Researcher: A tryptophan on a strand of the target, an FHA domain-containing protein from Chloroflexota, marks the site where our nanobody is modelled.

The target reads: MSKSNGEISITFMSGPRDGEKIPFDQPGRGKERIITIGRRETCDIHLGSDNQVSRLHARLGCESVEVTASESVTSPYMLQFWLEDGGSRNGTFIEKNPEPIKQRITLRPGTLFRIGRTWLRLDVPLTFDS

The starting binder reads: QVQLVESGGGLVQAGGSLRLSCAVSGRTSSLNAYGWFRQAPGKEREFVAGIEWSTGSTYVADSAKGRFTISRDNAKNSVYLQMDSLKPEDTALYYCAATFAGLDPRSQPDGMWAYWGQGTQVTVSS

Computed backbone of the complex, before any changes:
């Protein structure tokens, strides 16, 4: 059964871009997509006007991981997400925790995180069994 | 959209009292804490008091301790700042703010606050 186009998106939850969504295609099966976040113009999420944001502040990863050990032709894949600070000056923060993240962490869809003055949310479209 | 609307500001004599209200509307399920900031002319905006919505835990800046009390009303989706023993140095534009973050007794940096009201003026005359 084909699914509707399920785009990963990062939603701005604060500031002048509040409500803006930046869509990203899912990685291919067994592949990884890395989304860069920072003040540098080449970042996938460009926060250029925020002087509290480092040039290469953080990375958000999306992996398409096989959930079975079988070598069968068709294997189910699921998305796993992670967030990692890139050695930023001011840190990367997740939801309620006042301490910056210190290592790569697993990120659940719907989780809010902050980079500089910008709150962001990882959105994954709901996909029902079809 | 989350919106914060302050009211209750005005002119008051030194030693008097005033109660500010902040009406909160829109989708708020992820917001963890609310607070009051103030900014006097020529000064940086400063934290005054904050409250964590679910627990009711409060934090009050040293300059306001013993004089100001923050509270919430779940039914009205509102946050209040009761200001007693007002001084001329309390004269400022008072802002309501909301955050997804938890409050930290050590610091409430500006960057953590996701939403801000437009402010309500408090003027304390000597």

With each chain numbered sequentially, how do they meet?

Modeller: Mostly through the binder's CDR3, where F100, A101, M112 and A114 gather around that tryptophan, target W119. All structures and changes in binding here are computed by a model, not measured.

Researcher: Binder F100 rests against target M13, L112 and W119, while G111 only grazes the target. What does F100→G + G111→I do?

Modeller: The mutant is predicted to bind far more weakly, with no reliable placement. Losing the ring or crowding position 111 could each be responsible.

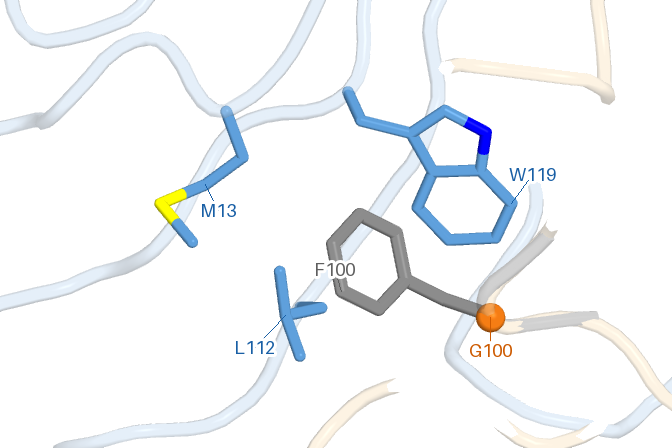
F100→G overlaid on the parent's pose by target M13, L112 and W119, with the old side chain gray, the new orange and target residues blue. Dashes in these pictures mark polar contacts in a single prediction; the text goes by what most predictions agree on, which may be fewer bonds.

Researcher: And A101→M, where the alanine touches target W119?

Modeller: A large predicted loss. The binder's position becomes uncertain, so contacts cannot explain it.

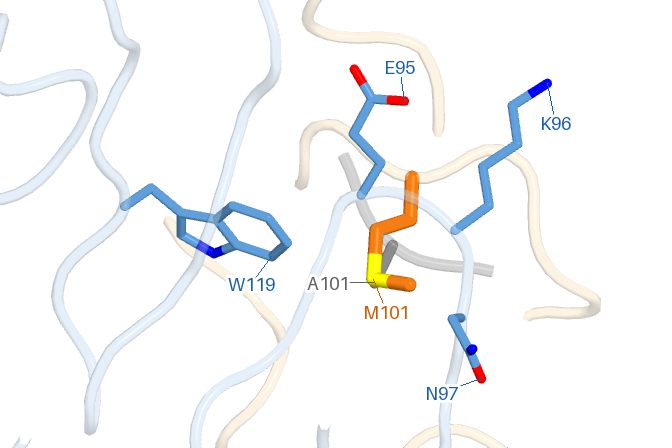
A101→M near target E95, K96, N97 and W119.

Researcher: What about F100→W, enlarging the ring against target M13, L112 and W119?

Modeller: It is predicted to bind much worse, and no dependable arrangement emerges. This hydrophobic patch may suit phenylalanine's particular shape.

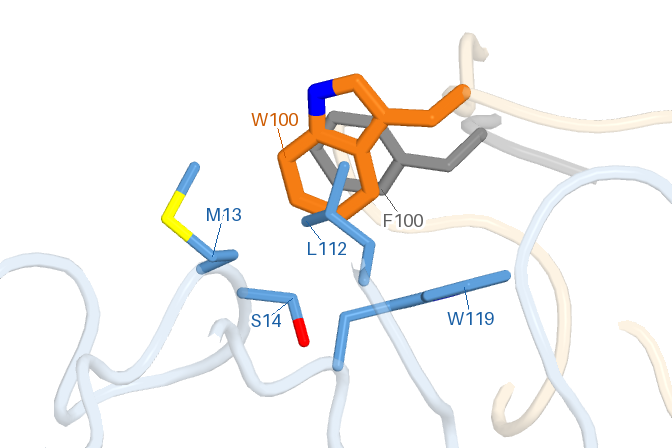
F100→W on the parent's pose, with target M13, S14, L112 and W119.

Researcher: Binder G111 skims target Q52, R114, G116, R117 and W119. How does G111→A fare?

Modeller: It is predicted to improve binding and becomes the parent, the design that further replacements build on. The new methyl meets target R117, probably filling a small gap.

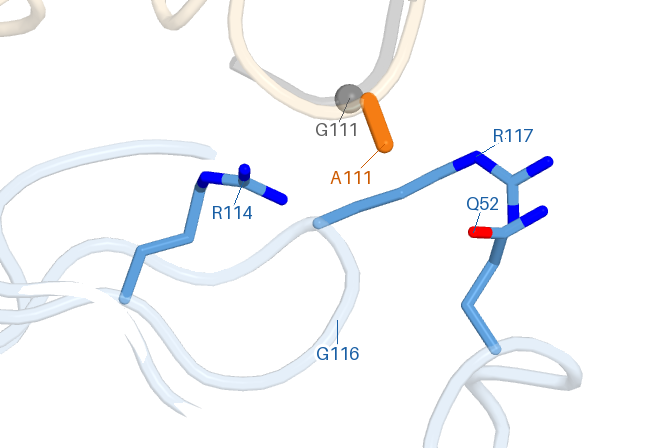
G111→A among target Q52, R114, G116 and R117.

Researcher: Binder Y115 hydrogen-bonds to target D18 and the backbone of target M13, while F100 covers the hydrophobic patch. What of F100→L + Y115→M?

Modeller: That is predicted to impair binding severely, leaving the docking unresolved. Both aromatic rings and the tyrosine's hydroxyl go at once, so neither replacement can be singled out.

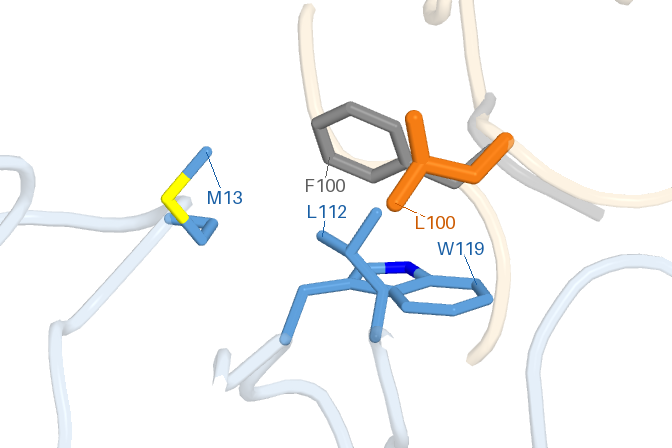
F100→L on the parent's pose, with target M13, L112 and W119.

Researcher: Binder S54, in CDR2, has no lasting contact, and D104 touches target P98 near the similarly charged target E99. What about S54→K + D104→N?

Modeller: Predicted binding is far weaker, with no trustworthy placement. Any relief of repulsion seems outweighed, but the contacts do not say by what.

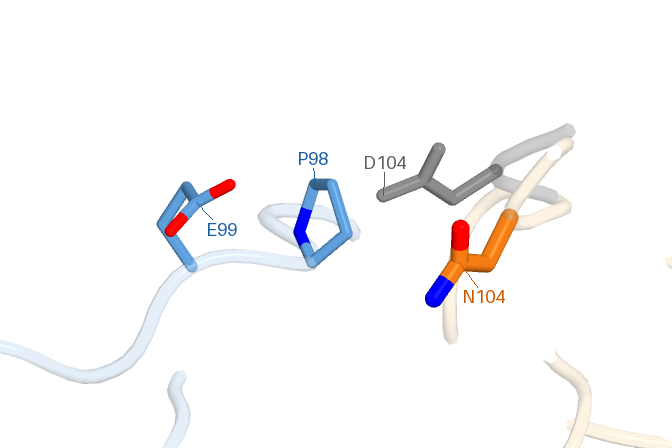
D104→N on the parent's pose, with target P98 and E99.

Researcher: And F100→K + Y115→L, changing the ring on the hydrophobic patch and the tyrosine bonded to target M13 and D18?

Modeller: The predicted loss is large, and the complex is poorly defined. Burying a charge could be costly, as could giving up the hydrogen bonds.

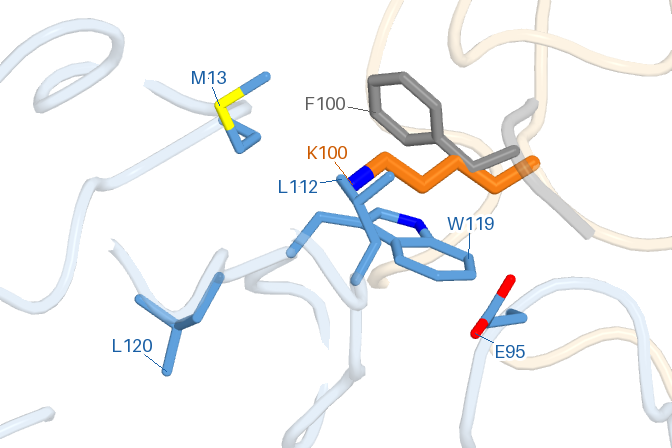
F100→K on the parent's pose, with target M13, E95, L112, W119 and L120.

Researcher: What does Y115→H do alone, given those bonds to target M13 and D18?

Modeller: This mutant is predicted to bind more tightly and is the new parent. Histidine keeps the bond to the target M13 backbone but not to D18, suggesting that a smaller polar ring suffices. Binder D104 also no longer sits near target E99, which may help, though A111 loses its packing with target R117.

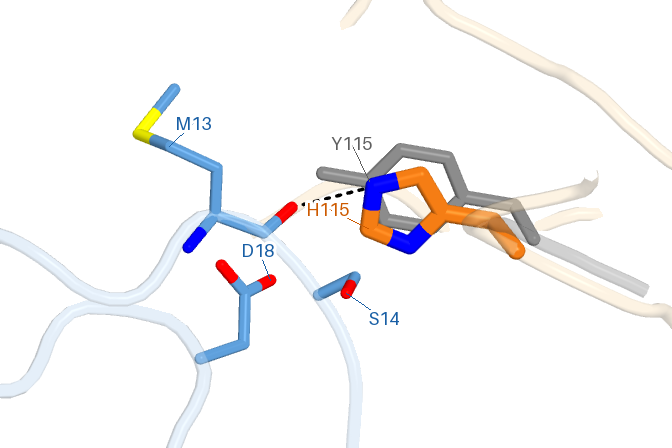
Y115→H beside target M13, S14 and D18.

Researcher: What happens with A101→Y, at the alanine against target W119?

Modeller: It is predicted to bind worse, although tyrosine reaches target E95, K96, L112 and W119. Binder framework residue R45 comes near target R117, so a shifted pose with some repulsion may contribute.

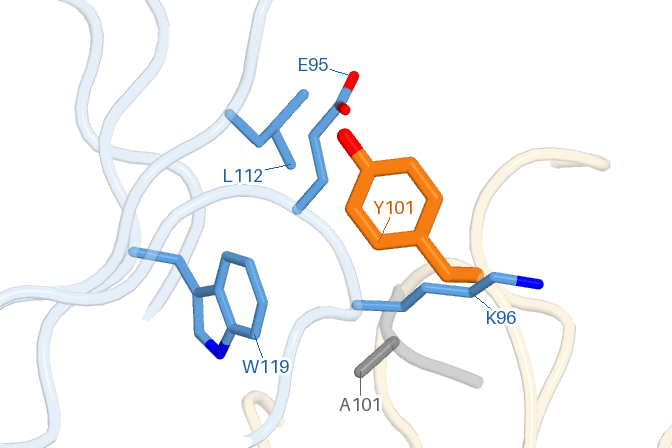
A101→Y with target E95, K96, L112 and W119, the old binder overlaid on the new pose.

Researcher: Binder M112 makes a backbone hydrogen bond with target W119. How about M112→F?

Modeller: Binding is predicted to be much weaker. The bond survives, the ring lies against target W119, and binder L103 and A111 gain contacts. However, A101 loses touch with that tryptophan, so the ring may displace a useful neighbour.

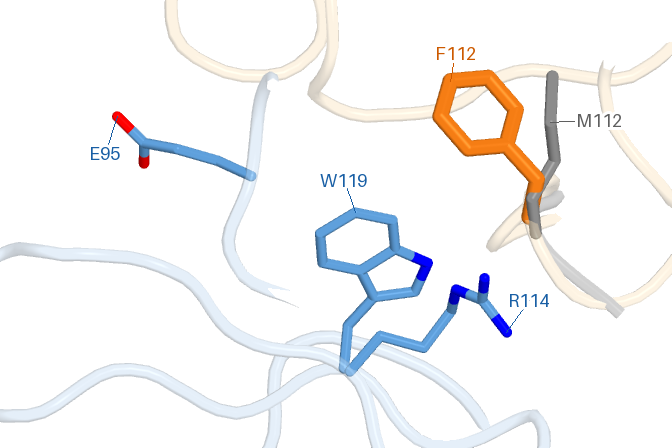
M112→F near target E95, R114 and W119.

Researcher: And D110→K + M112→W, changing that methionine and an aspartate that brushes target R117?

Modeller: A heavy predicted loss. Tryptophan keeps the backbone bond and meets target F93, P98 and R114, while lysine finds no stable partner. Either the bulk or a positive charge near target R117 could be the cause.

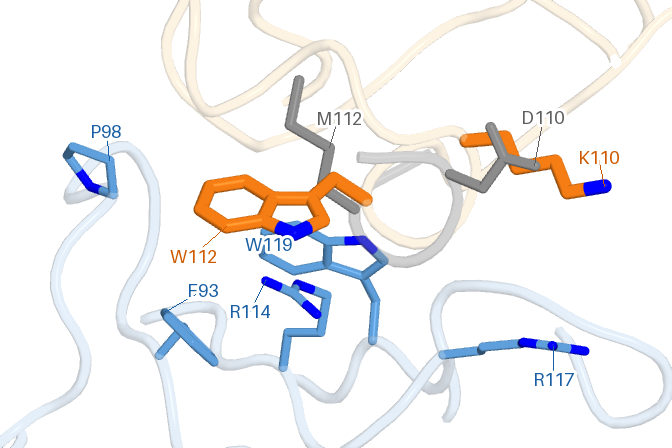
D110→K + M112→W with target F93, P98, R114, R117 and W119.

Researcher: What does A101→H make of the alanine's spot on target W119?

Modeller: It is predicted to impair binding greatly. Histidine touches target E95, K96 and L112 but leaves W119, apparently a poor trade.

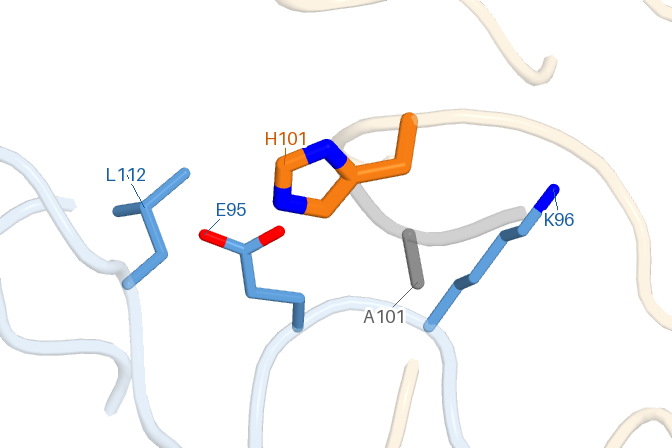
A101→H with target E95, K96 and L112, the old binder overlaid on the new pose.

Researcher: In this parent, binder G102 hardly reaches target K96. What about G102→I?

Modeller: Predicted binding is essentially unchanged, so glycine stays. Isoleucine forms a backbone-to-backbone hydrogen bond with target K96 and leans on it and target P98, but added contacts need not bring a gain.

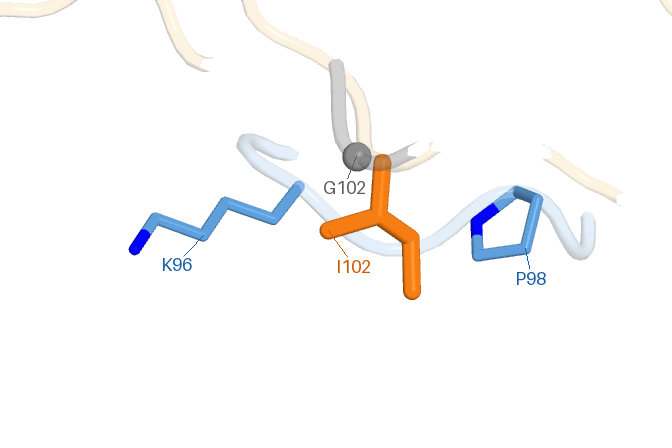
G102→I beside target K96 and P98.

Researcher: Binder A101 touches target W119, and M112 bonds to it through the backbone. What does A101→Y + M112→F give?

Modeller: A predicted gain, and the new parent, although each replacement alone is a predicted loss. Both rings contact target K96 and W119, Y101 also meets target E95, and the backbone bond holds. Binder S107 picks up target P98, while R45 again approaches target R117. The rings probably settle into a shared fit that neither achieves separately.

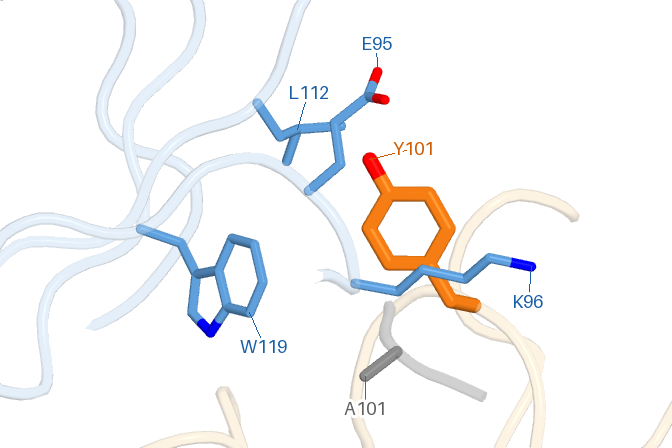
A101→Y in the double mutant with target E95, K96, L112 and W119, the old binder overlaid on the new pose.

Researcher: Binder A114 also sits against target W119. How does A114→V do?

Modeller: It is predicted to bind far worse and cannot be placed reliably. There may be no room for a branched side chain.

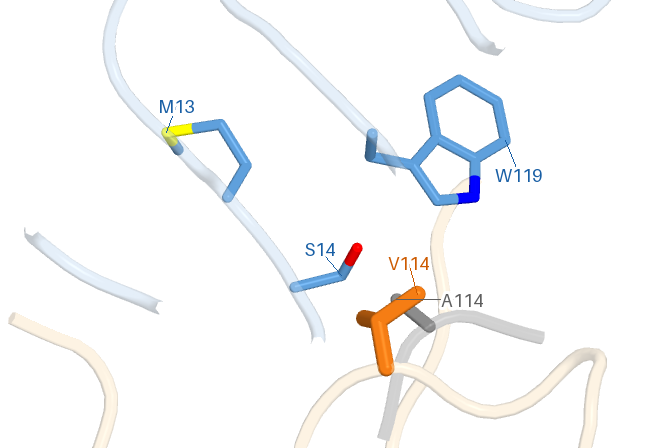
A114→V near target M13, S14 and W119.

Researcher: Binder A111 now only skirts target Q52, R114, G116, R117 and W119. And A111→N?

Modeller: The mutant is predicted to bind more weakly. Asparagine hydrogen-bonds to target Q52 and R114 and presses against target Q52 and R117, while binder Q1 loses its packing with target D18. The new bonds may not repay the cost of stripping water from these polar groups.

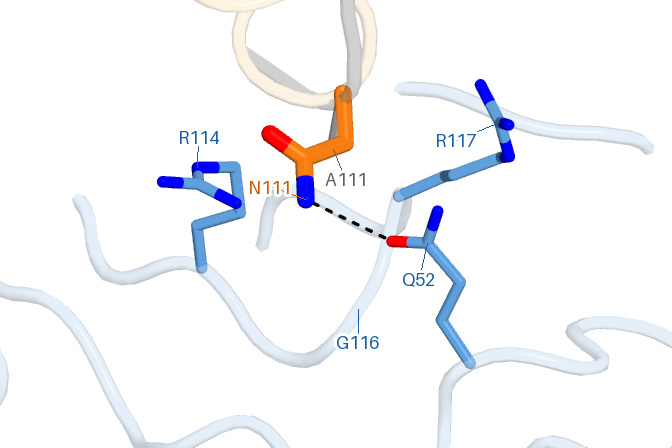
A111→N among target Q52, R114, G116 and R117.

Researcher: Binder Y101 contacts target E95, K96 and W119, while H115 bonds to the target M13 backbone and touches target S14. What about Y101→G + H115→Y?

Modeller: A steep predicted loss, without a credible pose. Glycine plausibly strands binder F112 without its partner ring, though the return to tyrosine at 115 may contribute.

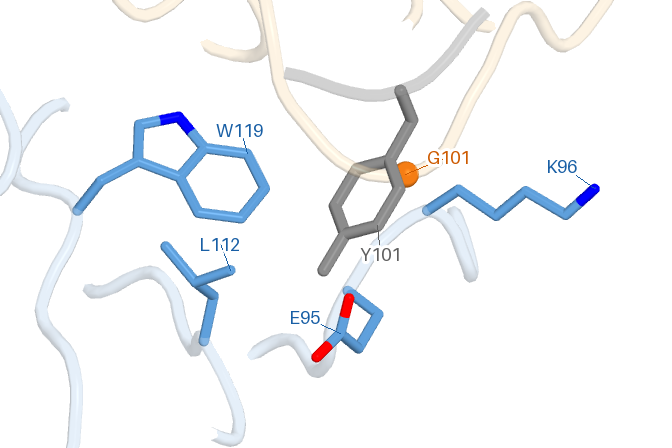
Y101→G with target E95, K96, L112 and W119.

Researcher: Which design comes out best overall?

Modeller: The one carrying A101→Y + G111→A + M112→F + Y115→H. It is predicted to bind far more tightly than the start, with a confidently modelled interface.

Its sequence is: QVQLVESGGGLVQAGGSLRLSCAVSGRTSSLNAYGWFRQAPGKEREFVAGIEWSTGSTYVADSAKGRFTISRDNAKNSVYLQMDSLKPEDTALYYCAATFYGLDPRSQPDAFWAHWGQGTQVTVSS

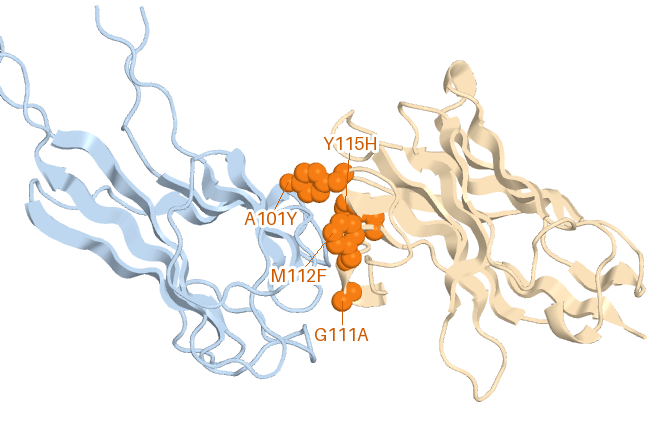
The whole final complex, target pale blue and binder pale orange, with side chains that differ from the start as orange spheres.

Researcher: So what does this target want from a binder?

Modeller: The predictions favor a CDR3 fitted closely around target W119. At binder position 100, that means phenylalanine on target M13, L112 and W119. Every mutant replacing it fares much worse, though only tryptophan appears as a lone replacement. At 101 and 112 they favor tyrosine and phenylalanine together, sharing target K96 and W119 and preserving the backbone hydrogen bond from 112.

Around that core, they favor small alanines at binder 111 and 114, and histidine at 115 to bond with the target M13 backbone. Binder D110 forms a salt bridge with target R117 in the final model, so an acid seems suitable there.

They argue against enlarging 101 or 112 alone, going beyond alanine at 111 or 114 and, less certainly, introducing lysine at 100 or 110. Extra contacts are an unreliable guide here, and neighbouring replacements are best judged together.